Mutations in an antibody Fv directed at an SMI1/KNR4 family protein

The target is an SMI1/KNR4 family protein from Neisseriaceae, possibly a single domain of it. Its site combines a proline-rich loop, an arginine-bearing helix and a neighboring patch of mixed charge.

Target sequence: MLDNLYPDVVLLAGGGQTPSCPVPPISPAPPPDYRALLRHPDDFEFSVNGCCVRIWNAAGCLGSVDNQHFGGFHAIKRHLPQALAMGDDGGGGLFLHMAGAAGKGLYYCRAADLDAAEAVKIADSLRGLLAEGQGRAQLAAL

Starting Fv: VH: QVQLTESGPGLVAPSQSLSITCTVSGFSLTNDDVHWVRQPPGKGLEWLVVIESDGRTSYNSALKSRLSISKDNSKSQVFLKMNSLQTDDTAMYYCARDDSLDYWGQGTTLTVSS VL: DIELTQSPATLSVTPGDSVSLSCRASQSIDYYLHWYQQKSHESPRLLIKYALQLESGIPSRFSGSGSGTDFTLSINSVETEDFGMYFCQQEDIETHTFGGGTKLEIK

Structure prediction before any mutation:
């Protein structure tokens, strides 16, 4: 995935260290392409056709699922318990791995409006977004 | 209620091809992965291939040259093909759902014999 | 490819005994290992997913432990219905592998 980024994707941060971190138990289970990134100690920051896409490390991902009593991440687990929040756009939007109206895939939802009916599928997977050119129209419309 | 059902030819001659179908119900092929697994008589389980919800596939490397998988999401069917059958391809063939293989079909027996 | 080694190959026990079955991976697979039971003439049944998580409907006498390369399935107080084959399976990234299995049989 990282070796074959789509031409409009720029890696801005992350991936500077050898991926050697054990992936902790995460529920719901992260998809394989995200698991590969979770073995890195740092967040990843991408520009995807000029849009900010930040993909969280294991600590950030766990903060979104394990701790129902802290901050905004509690709302994710409470309102979307079957989704795995895995990133954000730096502007109040969340990237989620979930099954929704358009099938299983990578969804976008505003943190202020955590509702499966409001979630928009932007790609079939993180690989679809970063390596295969998916989701450009959806990201542009945000 | 989740169900998977395999159907196949039962008996095939060596050098010919296998085609088997997994028909699913209780879930959508756009939401879940489907795997094929085989078991020779009296032996263990061998993973063959997966087709993911988005249509991506991964194959057992030892068998990749002989296998292909496809699906029809609207018909809830997954299709396995295996070419150049030999007698040691004789096995029970299962389809199973999800990467955790949480639901299995009953299996279909393939015998490869002259 | 990742290899899984199950031991012992056969385990003969009396109902009421507690047992542990081992699965060892050739490289770290974190928690991405599942355990299955297969009784004679039946399809496999998922017992434990992601090394630790008991599947819904599976009796609480079954438990899983371990991570990385060393994994254990434990059965507390074996019942007569528990005899059969047990397989581990890894799902790291793009490949899947089964172990060779452990036969749990009555002594």
């Amino acid at each position: 995935m990282l070796d074959n980024l789509y031409p409009d994707v720029v890696l801005l941060a992350g991936g500077g260290q050898t991926p050697s971190c054990p992936v902790p138990p995460i529920s719901p289970a992260p998809p394989p392409d995200y698991r590969a990134l979770l073995r890195h100690p740092d967040d990843f920051e991408f520009s995807v056709n000029g849009c900010c896409v930040r993909i969280w490390n294991a600590a950030g991902c766990l903060g979104s699922v394990d701790n129902q009593h802290f901050g905004g991440f509690h709302a994710i687990k409470r309102h979307l318990p079957q989704a795995l929040a895995m990133g954000d756009d730096g502007g109040g939007g969340l990237f989620l791995h979930m099954a929704g109206a358009a099938g299983k895939g990578l969804y976008y939802c505003r943190a202020a409006d955590l509702d499966a009916a409001e979630a928009v599928k932007i790609a079939d997977s993180l690989r679809g977004l970063l390596a295969e050119g998916q989701g450009r129209a959806q990201l542009a419309a945000l | 209620q989740v169900q998977l059902t395999e159907s196949g030819p039962g008996l095939v001659a060596p050098s010919q091809s296998l085609s088997i179908t997994c028909t699913v119900s209780g879930f959508s092929l756009t939401n879940d992965d489907v795997h094929w697994v085989r078991q020779p008589p009296g032996k263990g389980l061998e993973w063959l291939v997966v087709i993911e919800s988005d249509g991506r596939t991964s194959y057992n490397s030892a068998l990749k040259s002989r296998l292909s998988i496809s699906k029809d999401n609207s018909k809830s069917q997954v299709f396995l093909k295996m070419n150049s059958l030999q007698t040691d391809d004789t096995a029970m063939y299962y389809c199973a759902r999800d990467d955790s293989l949480d639901y299995w079909g009953q299996g279909t027996t393939l015998t490869v014999s002259s | 490819d990742i290899e899984l080694t199950q031991s012992p190959a056969t385990l003969s026990v009396t109902p009421g005994d507690s047992v542990s079955l081992s699965c060892r991976a050739s490289q770290s697979i974190d928690y991405y290992l599942h355990w299955y039971q297969q009784k004679s003439h039946e399809s496999p049944r998922l017992l434990i997913k992601y090394a630790l998580q008991l599947e819904s409907g599976i009796p609480s006498r079954f438990s899983g432990s371990g991570s990385g390369t060393d994994f254990t399935l434990s059965i507390n107080s074996v019942e007569t219905e528990d005899f059969g084959m047990y397989f581990c399976q890894q799902e790291d990234i793009e490949t899947h592998t089964f172990g060779g299995g452990t036969k749990l049989e009555i002594k």

Structures and outcomes alike come from computation, with no assay behind them. Binder residues carry H: (heavy) or L: (light), target residues have no prefix, and numbering is sequential along each chain. Each candidate is compared with the template, the best design so far.

Initially, the light chain covers the P22–P25 loop and A29 and forms salt bridges to R35, R39 and R127. The heavy chain meets K104, D124, S125 and R127.

(1) Scored H:D54->L/L:Y50->E. Verdict: a large predicted loss. In the template, H:D54 (CDR-H2) lies against the like-charged D124, and L:Y50 (CDR-L2) rests on A29. The candidate has no reliable pose. Placing a carboxylate against alanine may cost more than relieving the repulsion gains.

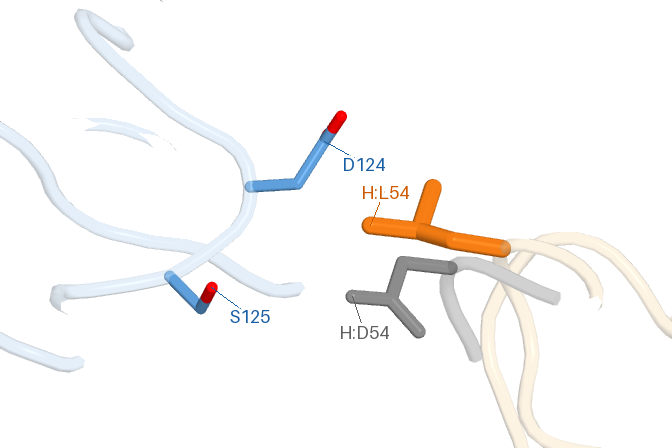
H:D54->L near target D124 and S125, with the old side chain gray, the new one orange and target residues blue. Here and below, any dashes link polar atoms that lie close in one sampled model; the discussion ignores those that don't recur across predictions.

(2) With H:D33->F/H:D54->H/L:D30->Y/L:Y31->R, predicted binding weakens sharply. H:D33 has no steady contact, but in CDR-L1, L:D30 pairs with R39 and L:Y31 lies on P24 and P25. No dependable pose emerges. Losing both a salt bridge and favorable aromatic–proline packing is a plausible cause.

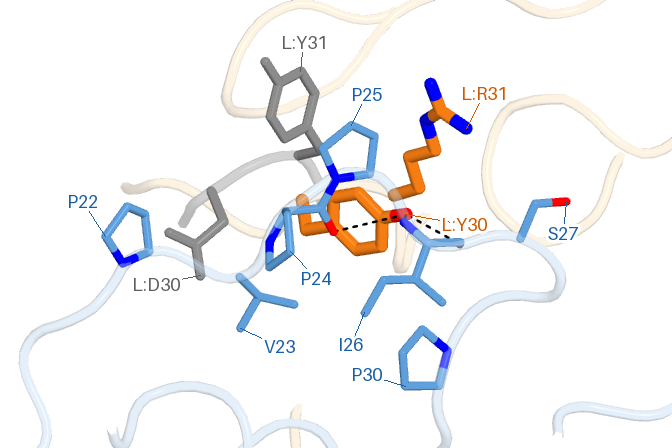
L:D30->Y/L:Y31->R beside target P22–S27 and P30.

(3) Our model suggests that H:S53->K/L:Y31->M/L:Y32->D/L:E91->N greatly hinders recognition of the target. The mutations remove the rings lying on the prolines and R35, along with the charge that L:E91 (CDR-L3) offers R35. H:S53, which only grazes K104, becomes a like-charged lysine. Any of these could contribute, and the pose is unresolved.

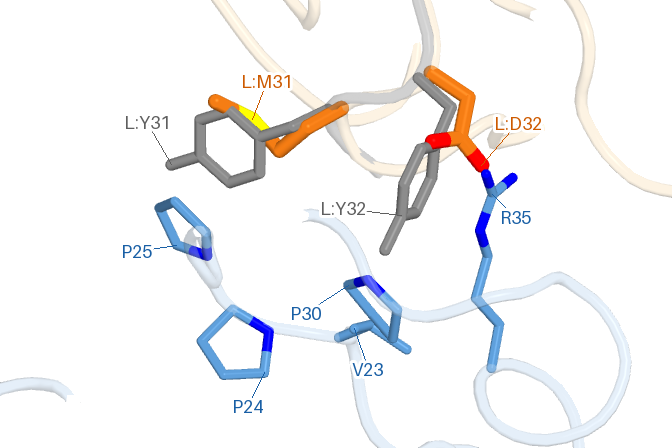
L:Y31->M/L:Y32->D overlaid on the template's pose, near target P24, P25 and R35.

(4) Given L:I93->L/L:E94->Q, the model would expect essentially unaltered binding. In CDR-L3, L:L93 settles on A36, where isoleucine only brushed P32, R35 and R39. L:Q94 gives up the salt bridge to R127 and just reaches P32. That bridge seems dispensable, unless the new packing offsets its loss. The template stays.

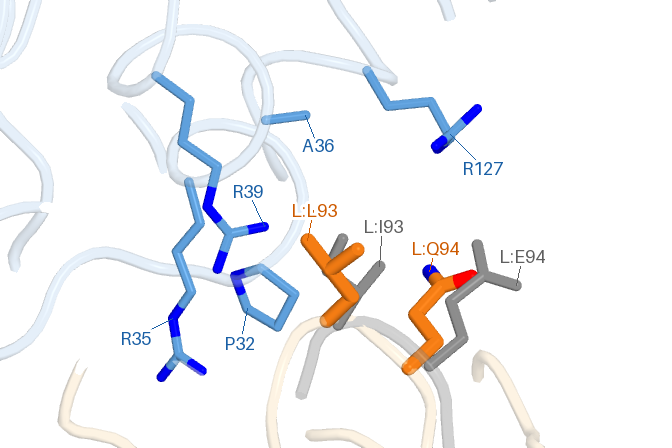
L:I93->L/L:E94->Q among target P32, R35, A36, R39 and R127.

(5) H:R56->K/L:D92->G leaves the Fv a weaker predicted binder. H:R56 (CDR-H2) hydrogen-bonds to S125 and lies against R127, while L:D92 pairs with R39. Lysine keeps the charge without the flat guanidinium group, and glycine cannot form a salt bridge. With the pose uncertain, their effects cannot be separated.

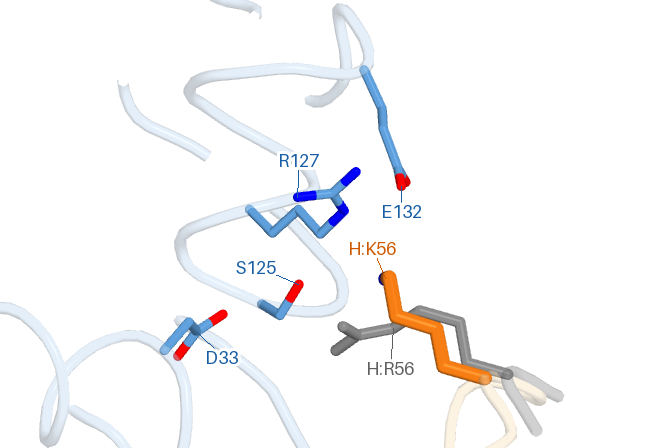
H:R56->K near target S125, R127 and E132.

(6) Scored H:T30->L/H:S53->Q/L:Y31->D/L:Y32->F. Verdict: a large predicted loss. H:T30 (CDR-H1) binds K104 backbone to backbone, which leucine could in principle preserve, and phenylalanine retains a ring for R35. Aspartate at L:31, a poor partner for prolines, is the likelier culprit, though no reliable pose confirms this.

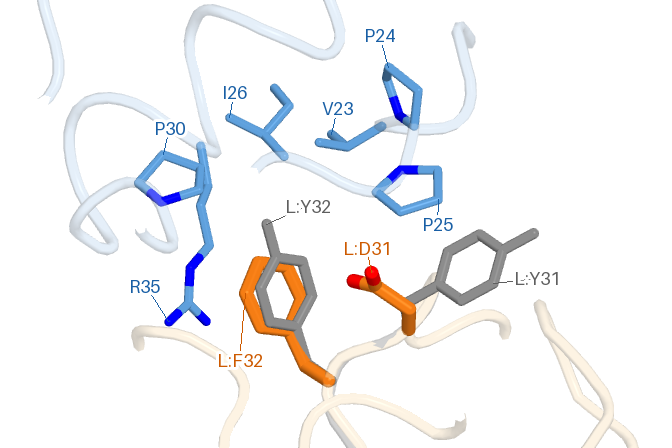
L:Y31->D/L:Y32->F overlaid on the template's pose, near target P24, P25 and R35.

(7) With H:R56->P/L:Y31->T/L:Y32->V/L:E91->W, predicted binding falls steeply. Small branched residues replace both CDR-L1 rings, tryptophan replaces the acid facing R35, and proline cannot supply the side-chain hydrogen bond to S125. The Fv finds no settled position, probably because several contacts go together.

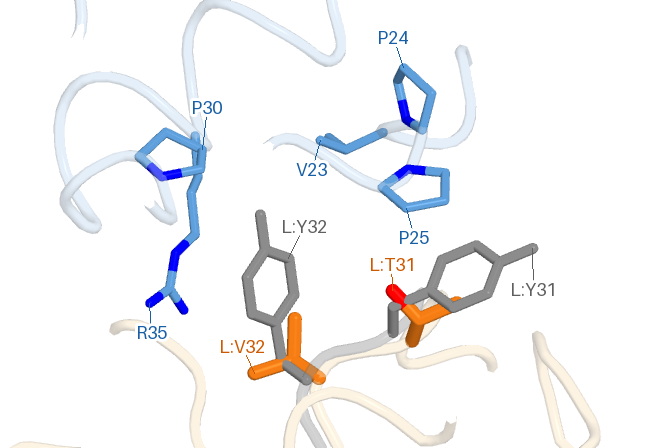
L:Y31->T/L:Y32->V overlaid on the template's pose, near target P24, P25 and R35.

(8) Our model suggests that H:T30->Y/H:N31->W/L:Y32->D/L:I93->E severely impairs recognition. Bulky rings replace the two small residues that hydrogen-bond to the K104 backbone, and may crowd it. Two added acids near R35 evidently do not compensate, and one displaces the ring that lay on it. The pose is undetermined.

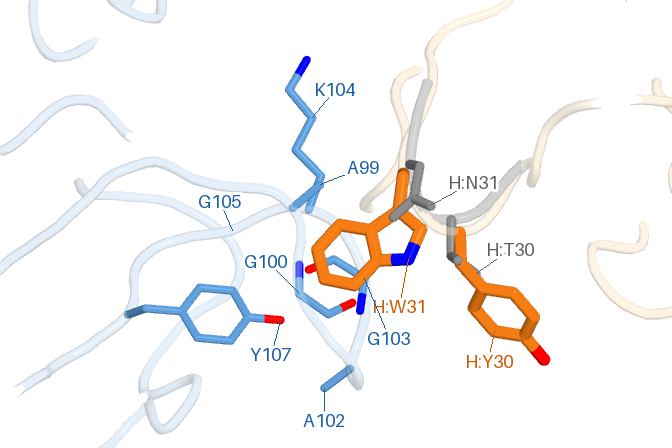
H:T30->Y/H:N31->W overlaid on the template's pose, near target A99, G103 and K104.

(9) Given H:T30->P/H:N31->E/H:R56->N/L:Y50->L, the model would expect greatly diminished binding. Glutamate lacks the side-chain amide with which H:N31 can donate a hydrogen bond to the K104 backbone, and proline constrains the adjacent main chain. The residues facing S125 and A29 also shrink. Without a trustworthy pose, the cause stays open.

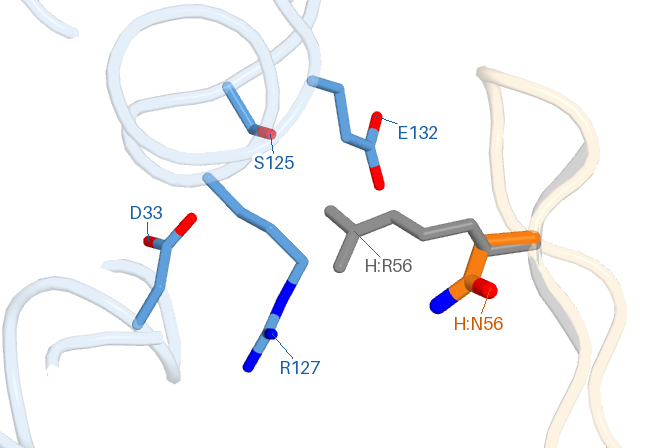
H:R56->N overlaid on the template's pose, near target S125, R127 and E132.

(10) H:D99->E/L:Y32->F leaves the Fv a much stronger predicted binder. L:F32 keeps the contact with R35 and adds V23, a nonpolar neighbor that may suit a ring without a hydroxyl. H:E99 (CDR-H3), like the aspartate before it, has no steady contact, but its contribution cannot be excluded. Both mutations enter the template, in which H:R56 now pairs with E132 and L:D30 and L:Y31 hydrogen-bond to the backbone of the proline-rich loop.

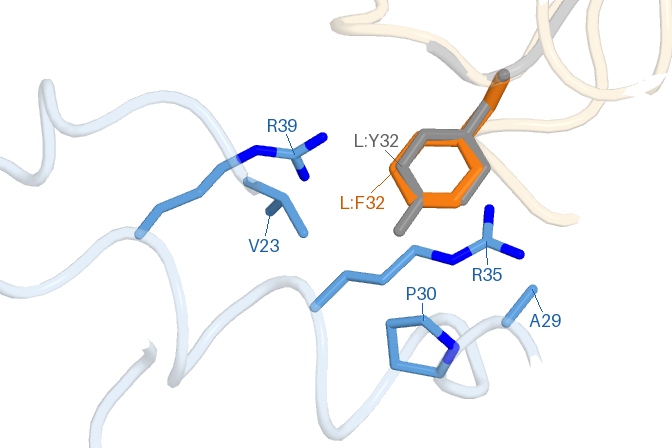
L:Y32->F near target V23, P30 and R35.

(11) Scored H:T30->P/H:D54->K. Verdict: a large predicted loss. H:P30 loses the backbone hydrogen bond to K104 and only skims G103 and K104. H:K54 lies against D124 without forming a salt bridge, and the H:R56–E132 bridge disappears. These two lost bonds may outweigh any benefit from reversing the charge.

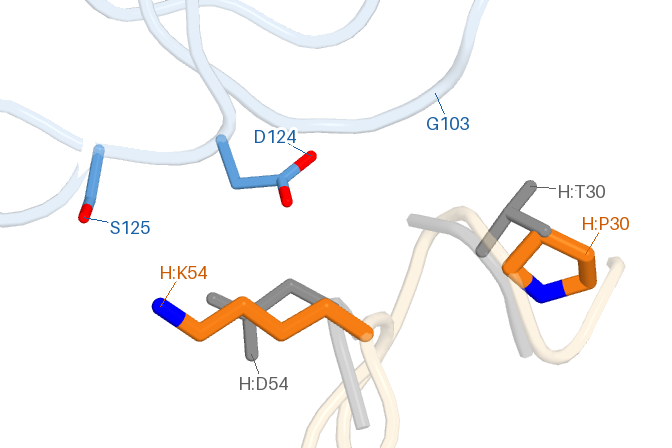
H:T30->P/H:D54->K near target G103, D124 and S125.

(12) With H:N31->I/H:R56->Y/L:F32->Y/L:E94->Q, predicted binding drops markedly, and no credible pose remains. Isoleucine has no polar side chain for the K104 backbone, tyrosine cannot form the salt bridge to E132, and the hydroxyl returns at L:32. L:E94, by now barely reaching R127, seems the least likely cause.

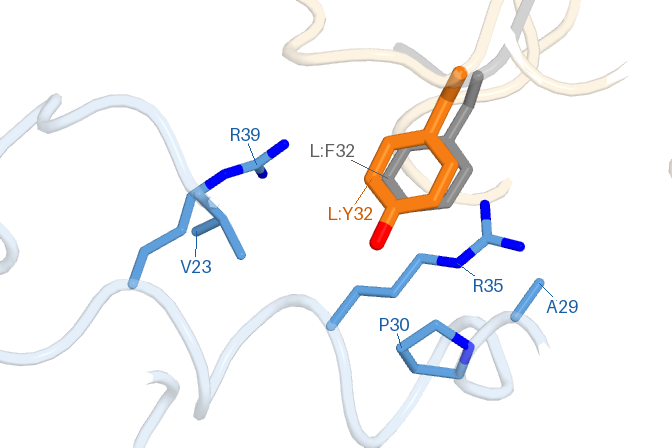
L:F32->Y near target V23, P30 and R35.

(13) Our model suggests that H:D54->S/L:D30->G strongly hinders recognition. H:S54 still rests on D124, without the charge repulsion. L:G30, however, loses the packing on P22 and V23, the hydrogen bond to the V23 backbone and the salt bridge to R39. The contacts therefore point to the glycine.

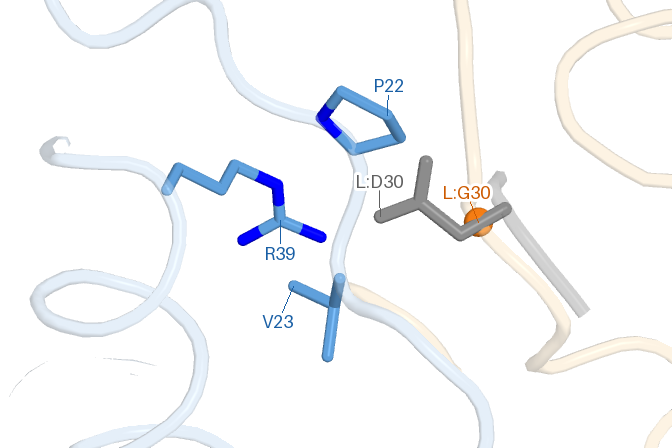
L:D30->G near target P22, V23 and R39.

(14) Given H:T30->A/H:S53->M/L:F32->Y/L:D92->K, the model would expect far poorer binding. Lysine replaces the acid paired with R39, probably turning attraction into repulsion. Methionine also adds bulk where H:S53 now lies against K104, and L:32 regains its hydroxyl. The pose is too uncertain to rank these effects.

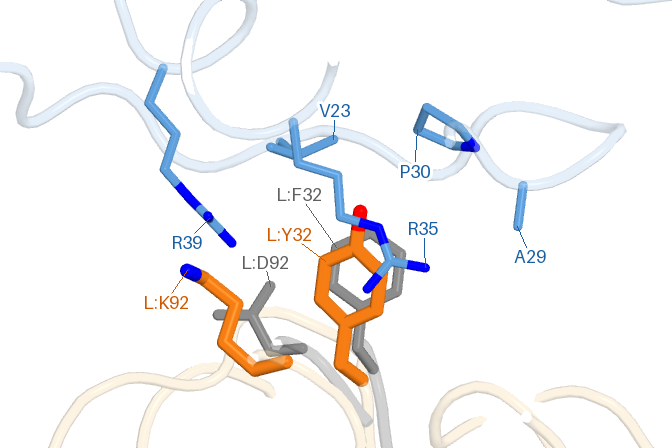
L:F32->Y/L:D92->K overlaid on the template's pose, near target V23, R35 and R39.

(15) H:T30->Y/H:R56->K/L:Y31->G/L:F32->V leaves the Fv a far weaker predicted binder, with no well-defined pose. Glycine removes the side chain spanning V23, P24 and P25, and valine offers V23 and R35 less surface than phenylalanine. Losing both rings probably matters, although the mutations facing K104 and E132 may contribute.

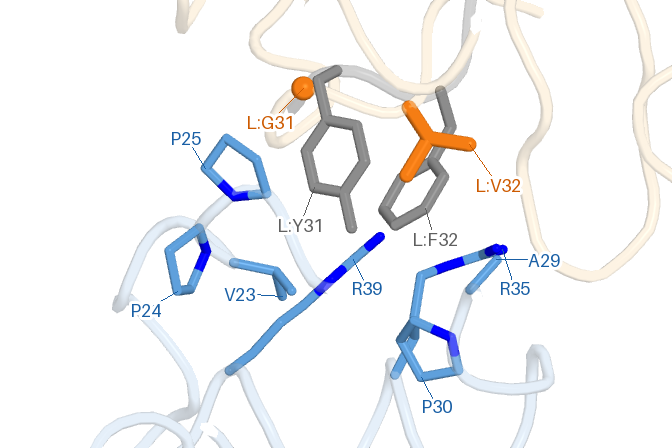
L:Y31->G/L:F32->V near target V23–P25 and R35.

(16) Scored H:D32->Y/H:D54->S/H:S100->T/L:E91->S. Verdict: a predicted gain. L:S91 keeps the backbone hydrogen bond to R35 but loses the salt bridge, while H:E99 gains one, apparently taking over. H:S54 stays against D124 without a like charge, which supports blaming the glycine in candidate 13. H:32 and H:100 have no steady contact before or after. No single mutation can be credited, and all four enter the template.

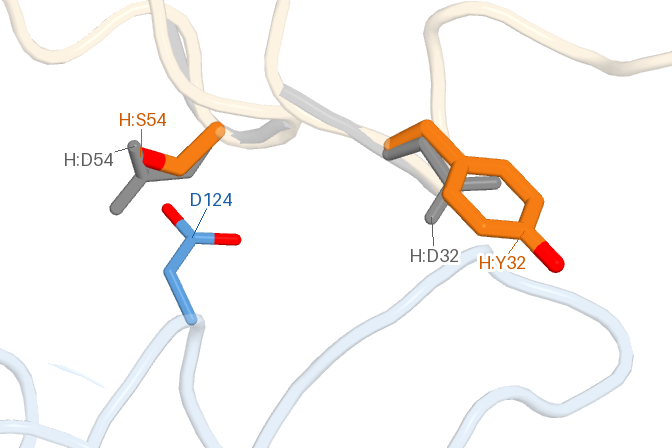
H:D32->Y/H:D54->S with target D124.

(17) With H:R56->Y/L:Y31->R/L:L52->T/L:E94->D, predicted binding weakens greatly. H:Y56 rests on R127 but loses the bridge to E132. L:R31 hydrogen-bonds to the backbone of V23, P24 and I26, yet lacks the tyrosine's packing, and neighboring L:D30 loses P22 and R39. L:52 has no steady contact either way, and L:D94 loses only marginal ones. Hydrogen bonds alone seem unable to replace the ring.

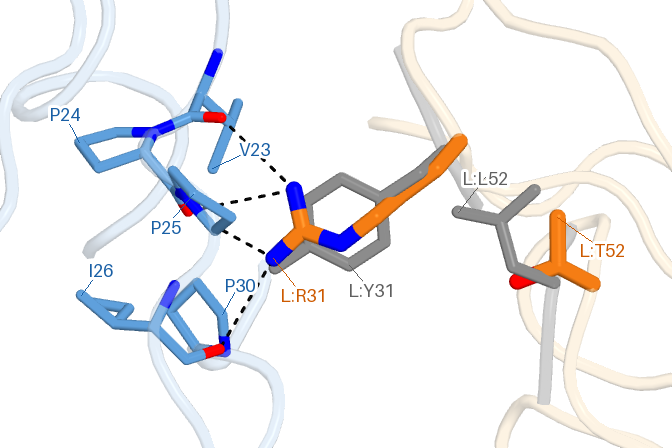
L:Y31->R/L:L52->T beside target V23–I26 and P30.

The best design overall is candidate 16, which carries H:D32->Y/H:D54->S/H:D99->E/H:S100->T/L:Y32->F/L:E91->S. Its modelled interface is confident, and its predicted binding is far better than that of the starting Fv.

Final Fv: VH: QVQLTESGPGLVAPSQSLSITCTVSGFSLTNYDVHWVRQPPGKGLEWLVVIESSGRTSYNSALKSRLSISKDNSKSQVFLKMNSLQTDDTAMYYCARDETLDYWGQGTTLTVSS VL: DIELTQSPATLSVTPGDSVSLSCRASQSIDYFLHWYQQKSHESPRLLIKYALQLESGIPSRFSGSGSGTDFTLSINSVETEDFGMYFCQQSDIETHTFGGGTKLEIK

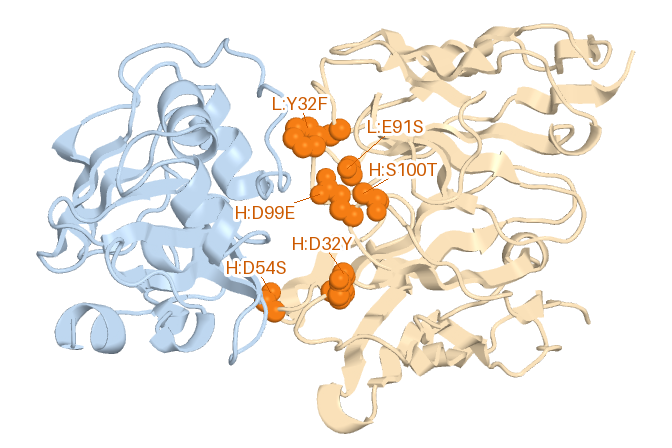
The final complex, with the target pale blue, the binder pale orange and side chains that differ from the start as orange spheres.

The predictions favor aromatic packing on the proline-rich loop and acids around the two helical arginines. This means tyrosine at L:31 on V23–P25, phenylalanine at L:32 against V23 and R35, and tyrosine at L:50 on A29. Aspartates at L:30 and L:92 serve R39, while L:D92 and H:E99 pair with R35, leaving room for serine at L:91. On the heavy chain, the favored pattern is small polar residues at H:30 and H:31 along the K104 backbone, neutral serine at H:54 beside D124, and arginine at H:56 for E132. L:93 and L:94 appear more tolerant.

Because the mutations come in groups, these preferences are inferences. The predictions argue against removing the CDR-L1 rings, neutralizing or reversing the acids facing R39, replacing H:R56, and placing proline or bulky residues against the K104 backbone.